Biochemist: The target is a hemerythrin domain-containing protein from Sphingomonadaceae, with this sequence: MQKYETLITEHDHLDMLAERLSLTVGGRPDVEAAVHARSSLSMALNDHIEREDRRLYDGLIRKRDDGSPAAAALFHESFADLAACWDAYLHDWDADCIGIDWASFAEETVMMMERLRARIAEENGLLYRRALPRGRTPLPSTA

The starting design is a 63-residue minibinder: SMTDDEGREKFKALQKQQAAGEITAEETLEKVDEIEEAIEDPEEQAAFREFAKPRKRTVRAKL

Predicted structure:
């Protein structure tokens, strides 16, 4: 009953942490602050993916009786692509490399955060369409 | 033959050597070009080239 509310709450938290990391890398070079902000996001993302995998397993095995495709399959595919990009990004940017080339690190971090936030927005859109009863205020989230 | 992942690790090691003063920016760029040439798979070579492109700008700024 609360699966989609929990996912939306986790998405809001990830979005906040992504914004914070983007702001951090947009300021003066500060490797320790960037590693700390990125570590906070990485922990939250890993926890979210692990919990989402459990929910996807339930959705894939216990198909809804109304015959609709499980929303979990769409979310899993979106985050699998992002998880691979995230792993490559983390591997490319250890603390020494961040210190050596802050400019490239900042540029790639902003791009990675844009990818994450775009995927979150897409998944939230799907969750709102499935979760909201007819007649609730639509979310005018994109301009 | 060298993969994109192996090339990225070698490039990062070269940048650390350059930062330590062990090799020059010119030597770093030459070795990076050798890495790219050693990648035989065209898709892997293209991925390495895109990885290297912005980082070469930082290497060149030290010339």
């Amino acid at each position: 009953m609360q699966k989609y509310e929990t996912l939306i709450t986790e998405h809001d938290h990830l979005d906040m942490l992504a914004e914070r990391l983007s702001l951090t890398v947009g300021g003066r070079p500060d490797v320790e602050a960037a590693v700390h902000a990125r570590s906070s996001l990485s922990m939250a993302l890993n926890d979210h993916i692990e919990r989402e995998d459990r929910r996807l397993y339930d959705g894939l095995i216990r198909k809804r009786d109304d015959g609709s495709p499980a929303a979990a399959a769409l979310f899993h595919e979106s985050f699998a692509d992002l998880a691979a990009c995230w792993d490559a990004y983390l591997h490319d940017w250890d603390a020494d490399c961040i210190g050596i080339d802050w400019a490239s690190f900042a540029e790639e971090t902003v791009m990675m955060m844009e990818r994450l936030r775009a995927r979150i927005a897409e998944e939230n859109g799907l969750l709102y369409r499935r979760a909201l009863p007819r007649g609730r205020t639509p979310l005018p989230s994109t301009a | 033959s060298m993969t994109d992942d192996e090339g990225r690790e070698k490039f990062k090691a070269l940048q650390k050597q350059q930062a330590a003063g062990e090799i020059t920016a010119e030597e770093t760029l030459e070795k990076v070009d050798e890495i790219e040439e050693a990648i035989e798979d065209p898709e892997e070579q293209a991925a390495f080239r895109e990885f290297a492109k912005p980082r070469k700008r930082t290497v060149r700024a030290k010339l």

How does it sit?

Structural biologist: All structures and binding effects here are computed, not measured, and may be mistaken. From binder helix 1, R8 and K16 form salt bridges with target D92 and D94, E9 and K12 hydrogen-bond to H91, and Q15 and A19 lie against I100. From helix 3, F51 touches target D92, T58 hydrogen-bonds to D101, R55 pairs with E108, and R57 with E107.

Biochemist: What does Q15->F/F51->R do to predicted binding strength?

Structural biologist: Predicted strength increases, making this the current lead. Binder F15 leaves glutamine's contact with target I100 to rest against W93, C97 and D101, while position 51 moves from D92 to A88. Binder K12 gains a salt bridge to D94 and K16 one to D96, although R55 loses E108. An aromatic ring plausibly suits the partly nonpolar patch, but either mutation could be responsible.

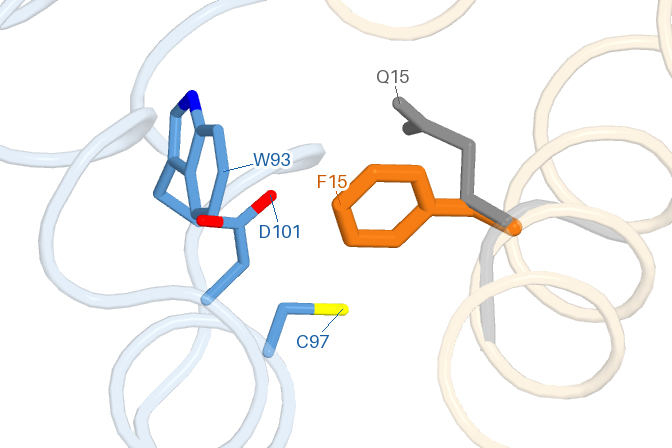
Q15->F beside target W93, C97 and D101, with the old binder overlaid on the new pose, the old side chain gray, the new orange and target residues blue. The close-ups each come from a single predicted structure, whose polar contacts are dashed; the text counts only contacts that most of the models share.

Biochemist: Does S1->M/Q18->L loosen the modelled hold?

Structural biologist: Yes, the predicted hold is much reduced, with no reliable placement. Neither binder S1, in a loop, nor Q18, in helix 1, steadily touches the target in the lead, so contacts don't explain it.

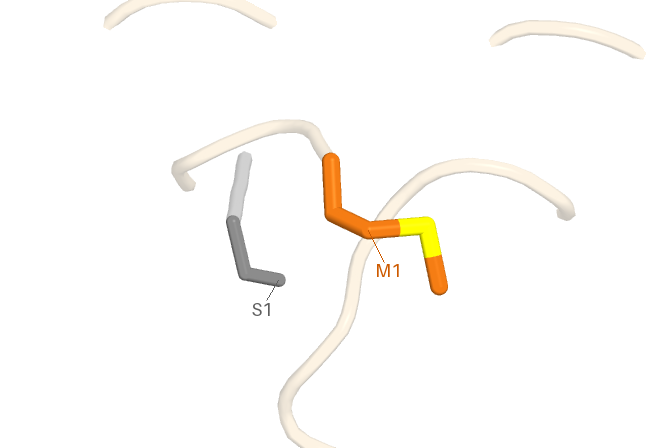
S1->M overlaid on the earlier pose, with no target residue close enough to draw.

Biochemist: Is K16->R/R55->N predicted to bind weaker or stronger than the current lead?

Structural biologist: Far weaker is the prediction, and its position is uncertain. In the lead, binder K16 pairs with target D96 and lies along C97 and I100, while R55 hydrogen-bonds to the D92 backbone. Arginine keeps the charge with a bulkier tip, and asparagine may be too short. Either could hurt.

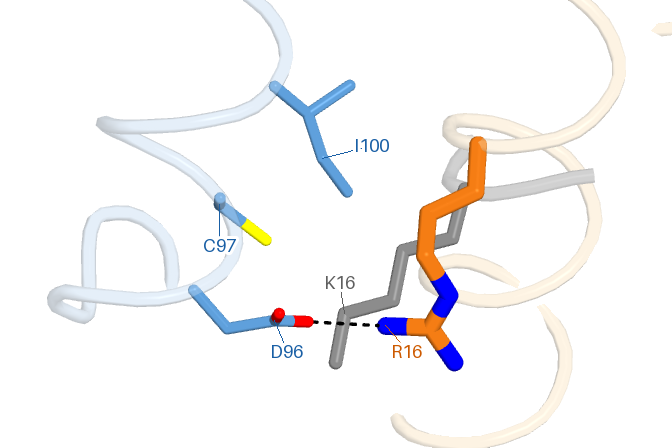
K16->R near target D96, C97 and I100.

Biochemist: What is the impact of reverting with F15->Q?

Structural biologist: Computed binding strength decreases. Glutamine keeps target W93 but loses C97 and D101, and binder R55 loses its backbone hydrogen bond. With R51 unchanged, this shows that phenylalanine itself contributes, probably through its broad nonpolar face.

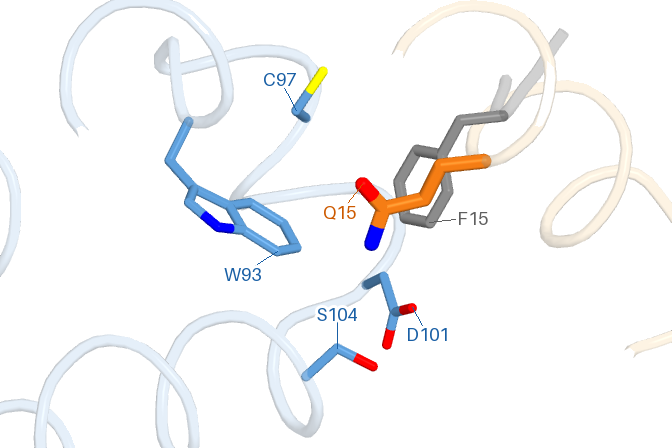
F15->Q with target W93, C97, D101 and S104.

Biochemist: Does V59->I, in helix 3, reduce the predicted hold?

Structural biologist: Yes, the modelled hold is reduced. Neither side chain makes steady target contact, and binder A19 even regains target I100, so the interface offers no clear reason.

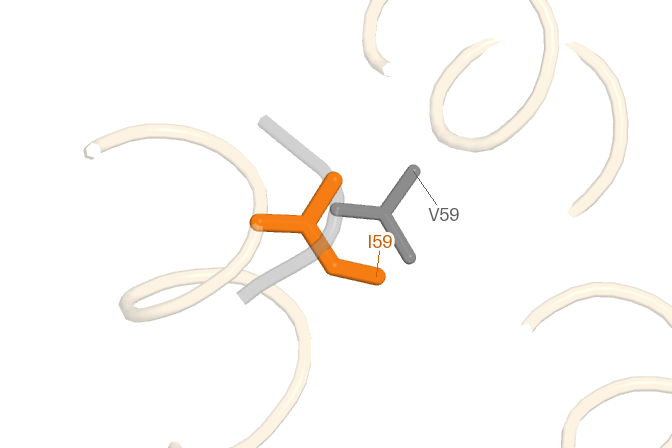
V59->I, with no target residue near enough to draw.

Biochemist: Is F15->P/R51->M expected to be weaker or stronger?

Structural biologist: Much weaker is the prediction, with no convincing pose. It replaces the binder's ring against target W93, C97 and D101, and its arginine against A88. Proline may also disrupt helix 1, though its share can't be separated from methionine's.

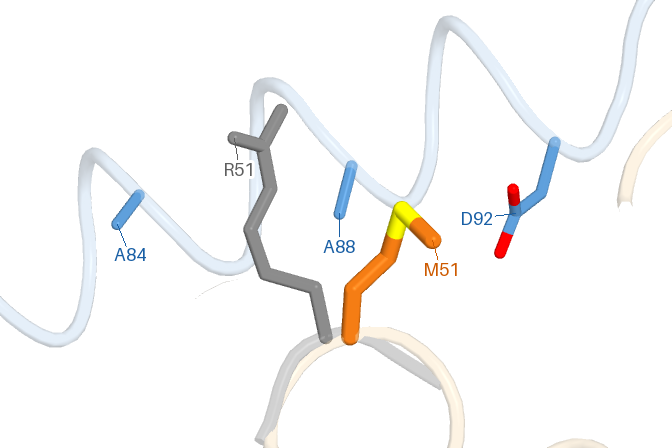
R51->M overlaid on the earlier pose, near target A84, A88 and D92.

Biochemist: How does R8->Y/T58->L affect computed binding?

Structural biologist: Predicted strength drops sharply, and the binder finds no dependable position. In the lead, R8 touches target A88 and H91, and T58 touches S104. Losing a positive charge or a small hydroxyl could be costly on this acidic face.

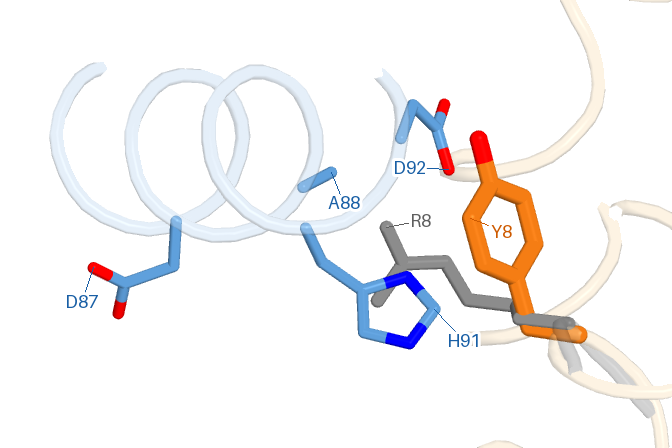
R8->Y overlaid on the earlier pose, near target D87, A88, H91 and D92.

Biochemist: Does K12->Y weaken the predicted grip?

Structural biologist: Yes, greatly in the model, leaving the pose unresolved. Binder K12 hydrogen-bonds to the target's H91 backbone, touches C97 and forms a salt bridge with D94. A rigid, neutral tyrosine presumably cannot replace a flexible chain with a charged tip.

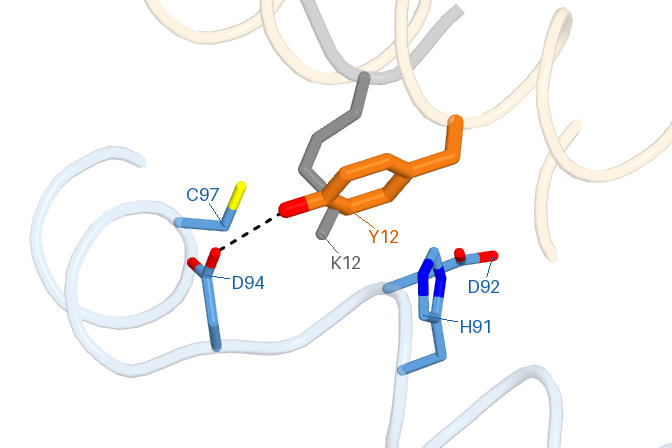
K12->Y among target H91, D92, D94 and C97.

Biochemist: Would E9->S/K16->Y come out weaker or stronger in the prediction?

Structural biologist: Far weaker as computed, with no trustworthy placement. Serine may not reach target H91 as binder E9 does, and tyrosine cannot make K16's salt bridge with D96. Their effects aren't separated.

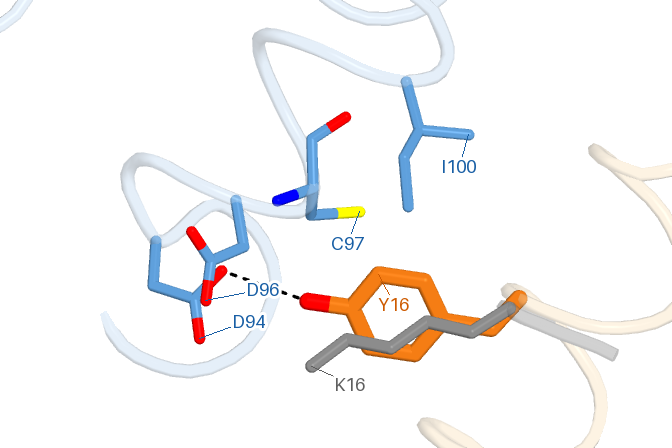
K16->Y near target D94, D96, C97 and I100.

Biochemist: What is the effect of E9->L/P54->R?

Structural biologist: Predicted strength increases greatly, and this becomes the current lead. Binder P54 only grazes target E108, whereas R54 lies against S104 and forms salt bridges with both E107 and E108. L9 gives up the H91 contact, F15 trades W93 for I100, and T58 gains a hydrogen bond to D101. Arginine meeting two glutamates is an attractive explanation, but removing a proline or E9's negative charge may also help.

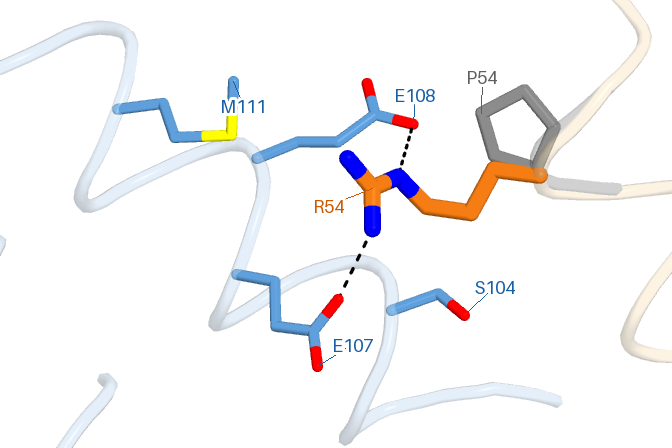
P54->R with target S104, E107, E108 and M111, the old binder overlaid on the new pose.

Biochemist: Does K12->I/R55->K reduce the modelled hold?

Structural biologist: Yes, the expected hold is far poorer, and no clear pose emerges. Isoleucine cannot supply binder K12's salt bridge to target D94 or its side-chain hydrogen bonding. Lysine at 55 could in principle still reach the D92 backbone, but this pair alone cannot assign blame.

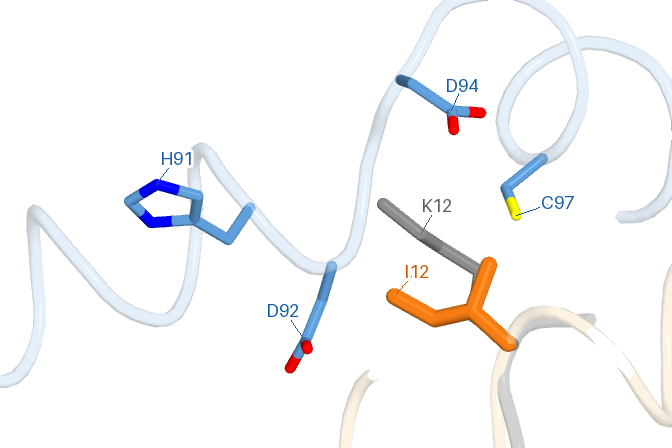
K12->I overlaid on the earlier pose, among target H91, D92, D94 and C97.

Biochemist: Would you expect F15->N/R51->K to be weaker or stronger?

Structural biologist: Much weaker by prediction, with its placement in doubt. In the lead, binder F15 now covers target C97, I100 and D101, while R51 hardly reaches A88. I suspect the small, polar asparagine, although it isn't isolated.

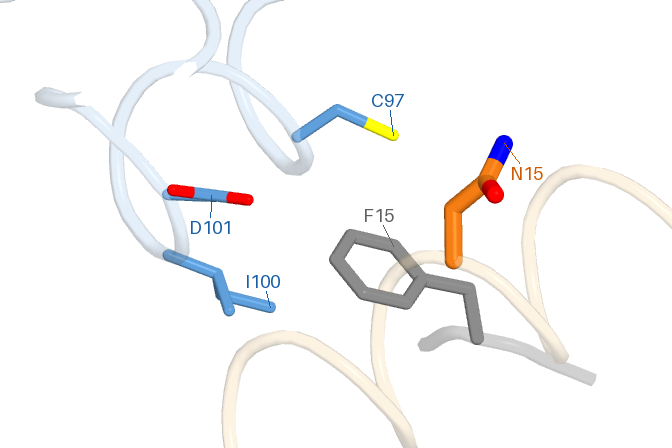
F15->N beside target C97, I100 and D101.

Biochemist: What does F15->L/R54->M do?

Structural biologist: Computed strength falls steeply, without a settled pose. Leucine stays nonpolar but lacks the binder's flat ring, and methionine keeps much of arginine's length but cannot pair with target E107 and E108. Both losses may matter.

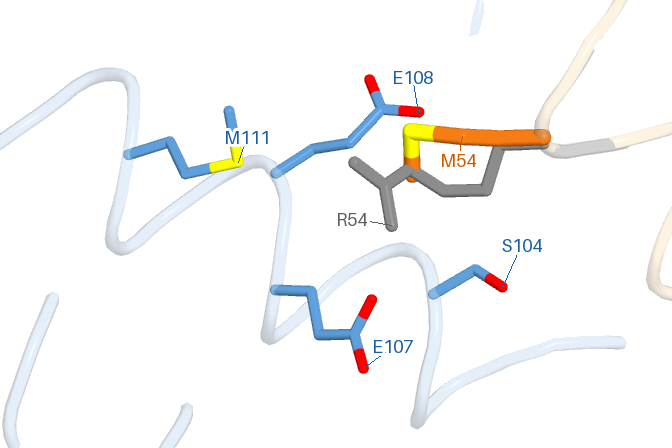
R54->M overlaid on the earlier pose, near target S104, E107, E108 and M111.

Biochemist: Does A19->I/R54->N lessen the computed hold?

Structural biologist: Yes, by a lot in the prediction, and the docking is uncertain. Binder A19 already touches target I100, so isoleucine may crowd it. Asparagine lacks the reach and charge for R54's two salt bridges.

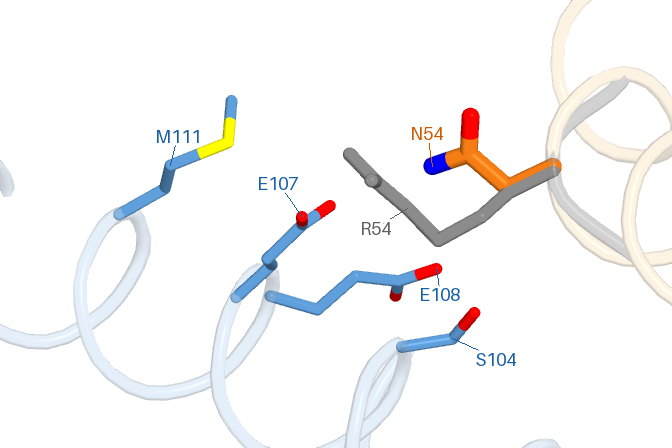
R54->N overlaid on the earlier pose, near target S104, E107, E108 and M111.

Biochemist: Is R8->Y/K12->V predicted to bind weaker or stronger?

Structural biologist: Far weaker as modelled, with no credible pose. In this lead, binder R8 pairs with target D92 and K12 with D94. Neutral replacements forfeit both salt bridges, which probably help anchor helix 1.

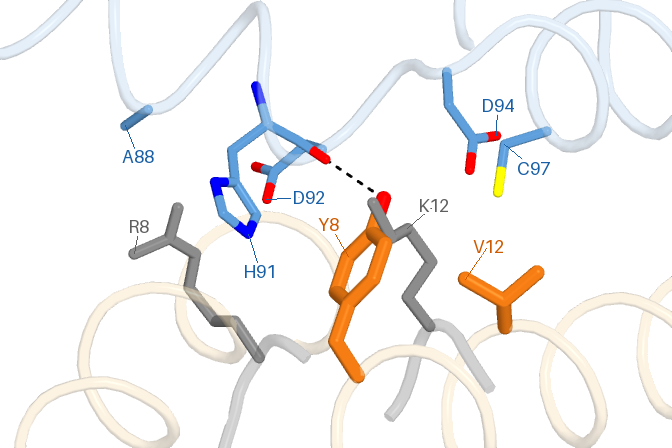
R8->Y/K12->V near target A88, H91, D92, D94 and C97.

Biochemist: What is the impact of R55->K alone?

Structural biologist: Predicted strength increases, so it joins the current lead. Binder K55 keeps the hydrogen bond to the target's D92 backbone and adds packing against W93 and C97, while R57 gains a hydrogen bond to S104. The slimmer tip seems to fit better. That points to K12->I as the problem in the earlier pair.

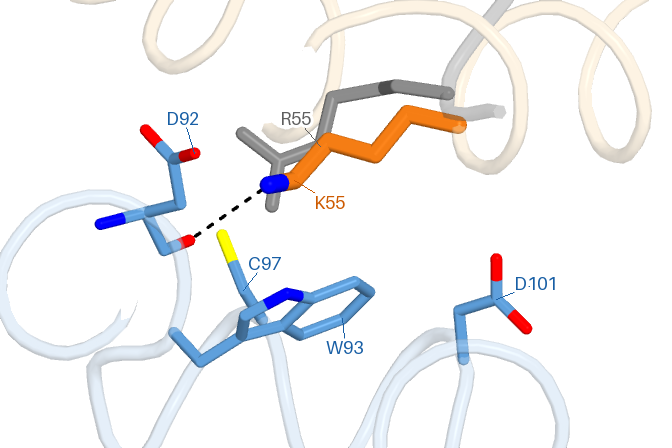
R55->K with target D92, W93, C97 and D101.

Biochemist: Does F15->I reduce the expected hold?

Structural biologist: Yes, the modelled hold is greatly reduced, and the binder can't be placed reliably. Branched isoleucine presumably cannot span target C97, I100 and D101 as the ring does, so nonpolar character alone seems insufficient.

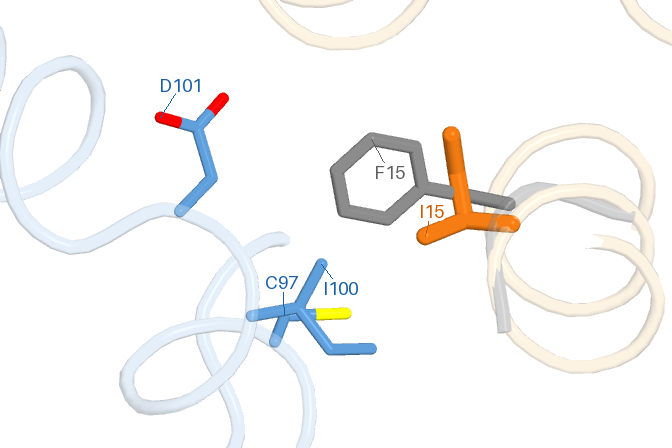
F15->I overlaid on the earlier pose, beside target C97, I100 and D101.

Biochemist: Is R8->S/F15->Y modelled as weaker or stronger?

Structural biologist: Much weaker, by the prediction, and the binder shifts. S8 only brushes target H91, losing the D92 salt bridge. Y15 hydrogen-bonds to D101 and touches W93 but leaves C97 and I100. Binder R54 also loses its bridge to E107, and K55 its backbone bond. Tyrosine's own effect remains unclear.

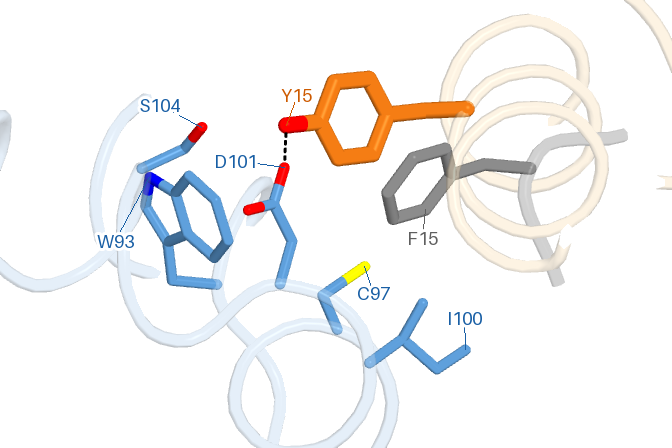
F15->Y with target W93, C97, I100, D101 and S104.

Biochemist: How does R54->M/R57->M change predicted binding?

Structural biologist: Expected strength decreases greatly, and the pose moves. Both binder methionines settle against target M111, with M54 also touching M112. The arginines' salt bridges to E107 and E108 disappear, and F15 slips off C97 and I100. The new nonpolar contacts apparently don't compensate.

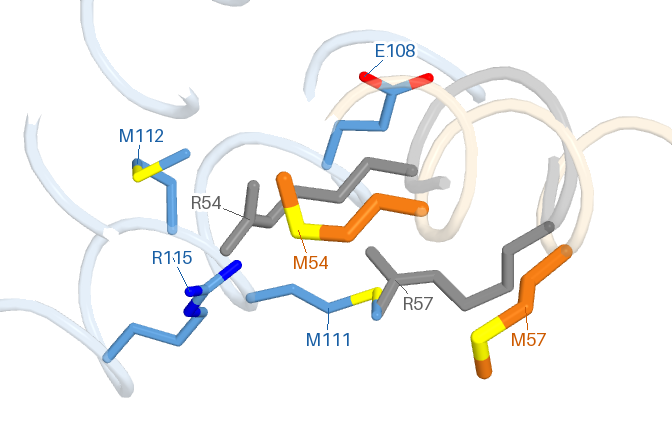
R54->M/R57->M with target E108, M111, M112 and R115, the old binder overlaid on the new pose.

Biochemist: Which design is best overall?

Structural biologist: The one carrying E9->L/Q15->F/F51->R/P54->R/R55->K, predicted to bind far better than the start, with a confidently modelled interface: SMTDDEGRLKFKALFKQQAAGEITAEETLEKVDEIEEAIEDPEEQAAFRERAKRKKRTVRAKL

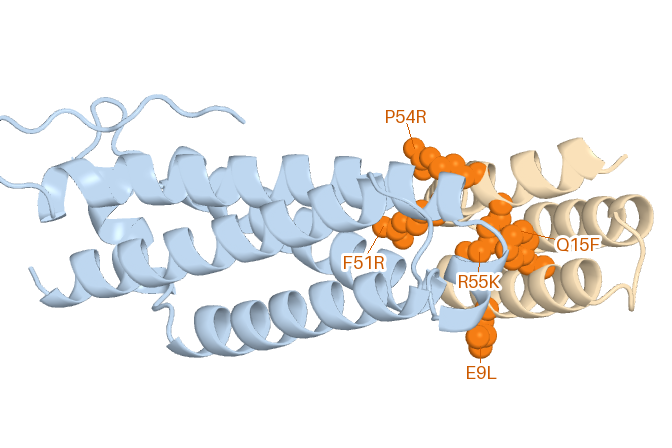
The final complex, with the target pale blue, the binder pale orange and side chains that differ from the start as orange spheres.

Biochemist: So what does this target want from a binder?

Structural biologist: The predictions favor long, positive side chains around a phenylalanine. On binder helix 1, F15 covers target C97, I100 and D101, with small A19 beside I100. R8 pairs with D92, K12 with D94, and K16 with D94 and D96. On helix 3, R54 engages target E107 and E108, R57 meets E107 and S104, and T58 hydrogen-bonds to D101 and S104. At 55, lysine is preferred to arginine against the D92 backbone, W93 and C97.

They argue against neutralizing those basic positions, replacing the ring at 15 with glutamine or isoleucine, or trading salt bridges for contact with target M111. Support is most direct at binder positions 12, 15 and 55, where single mutations isolate the effect. Even positions without target contact deserve caution, as V59->I shows.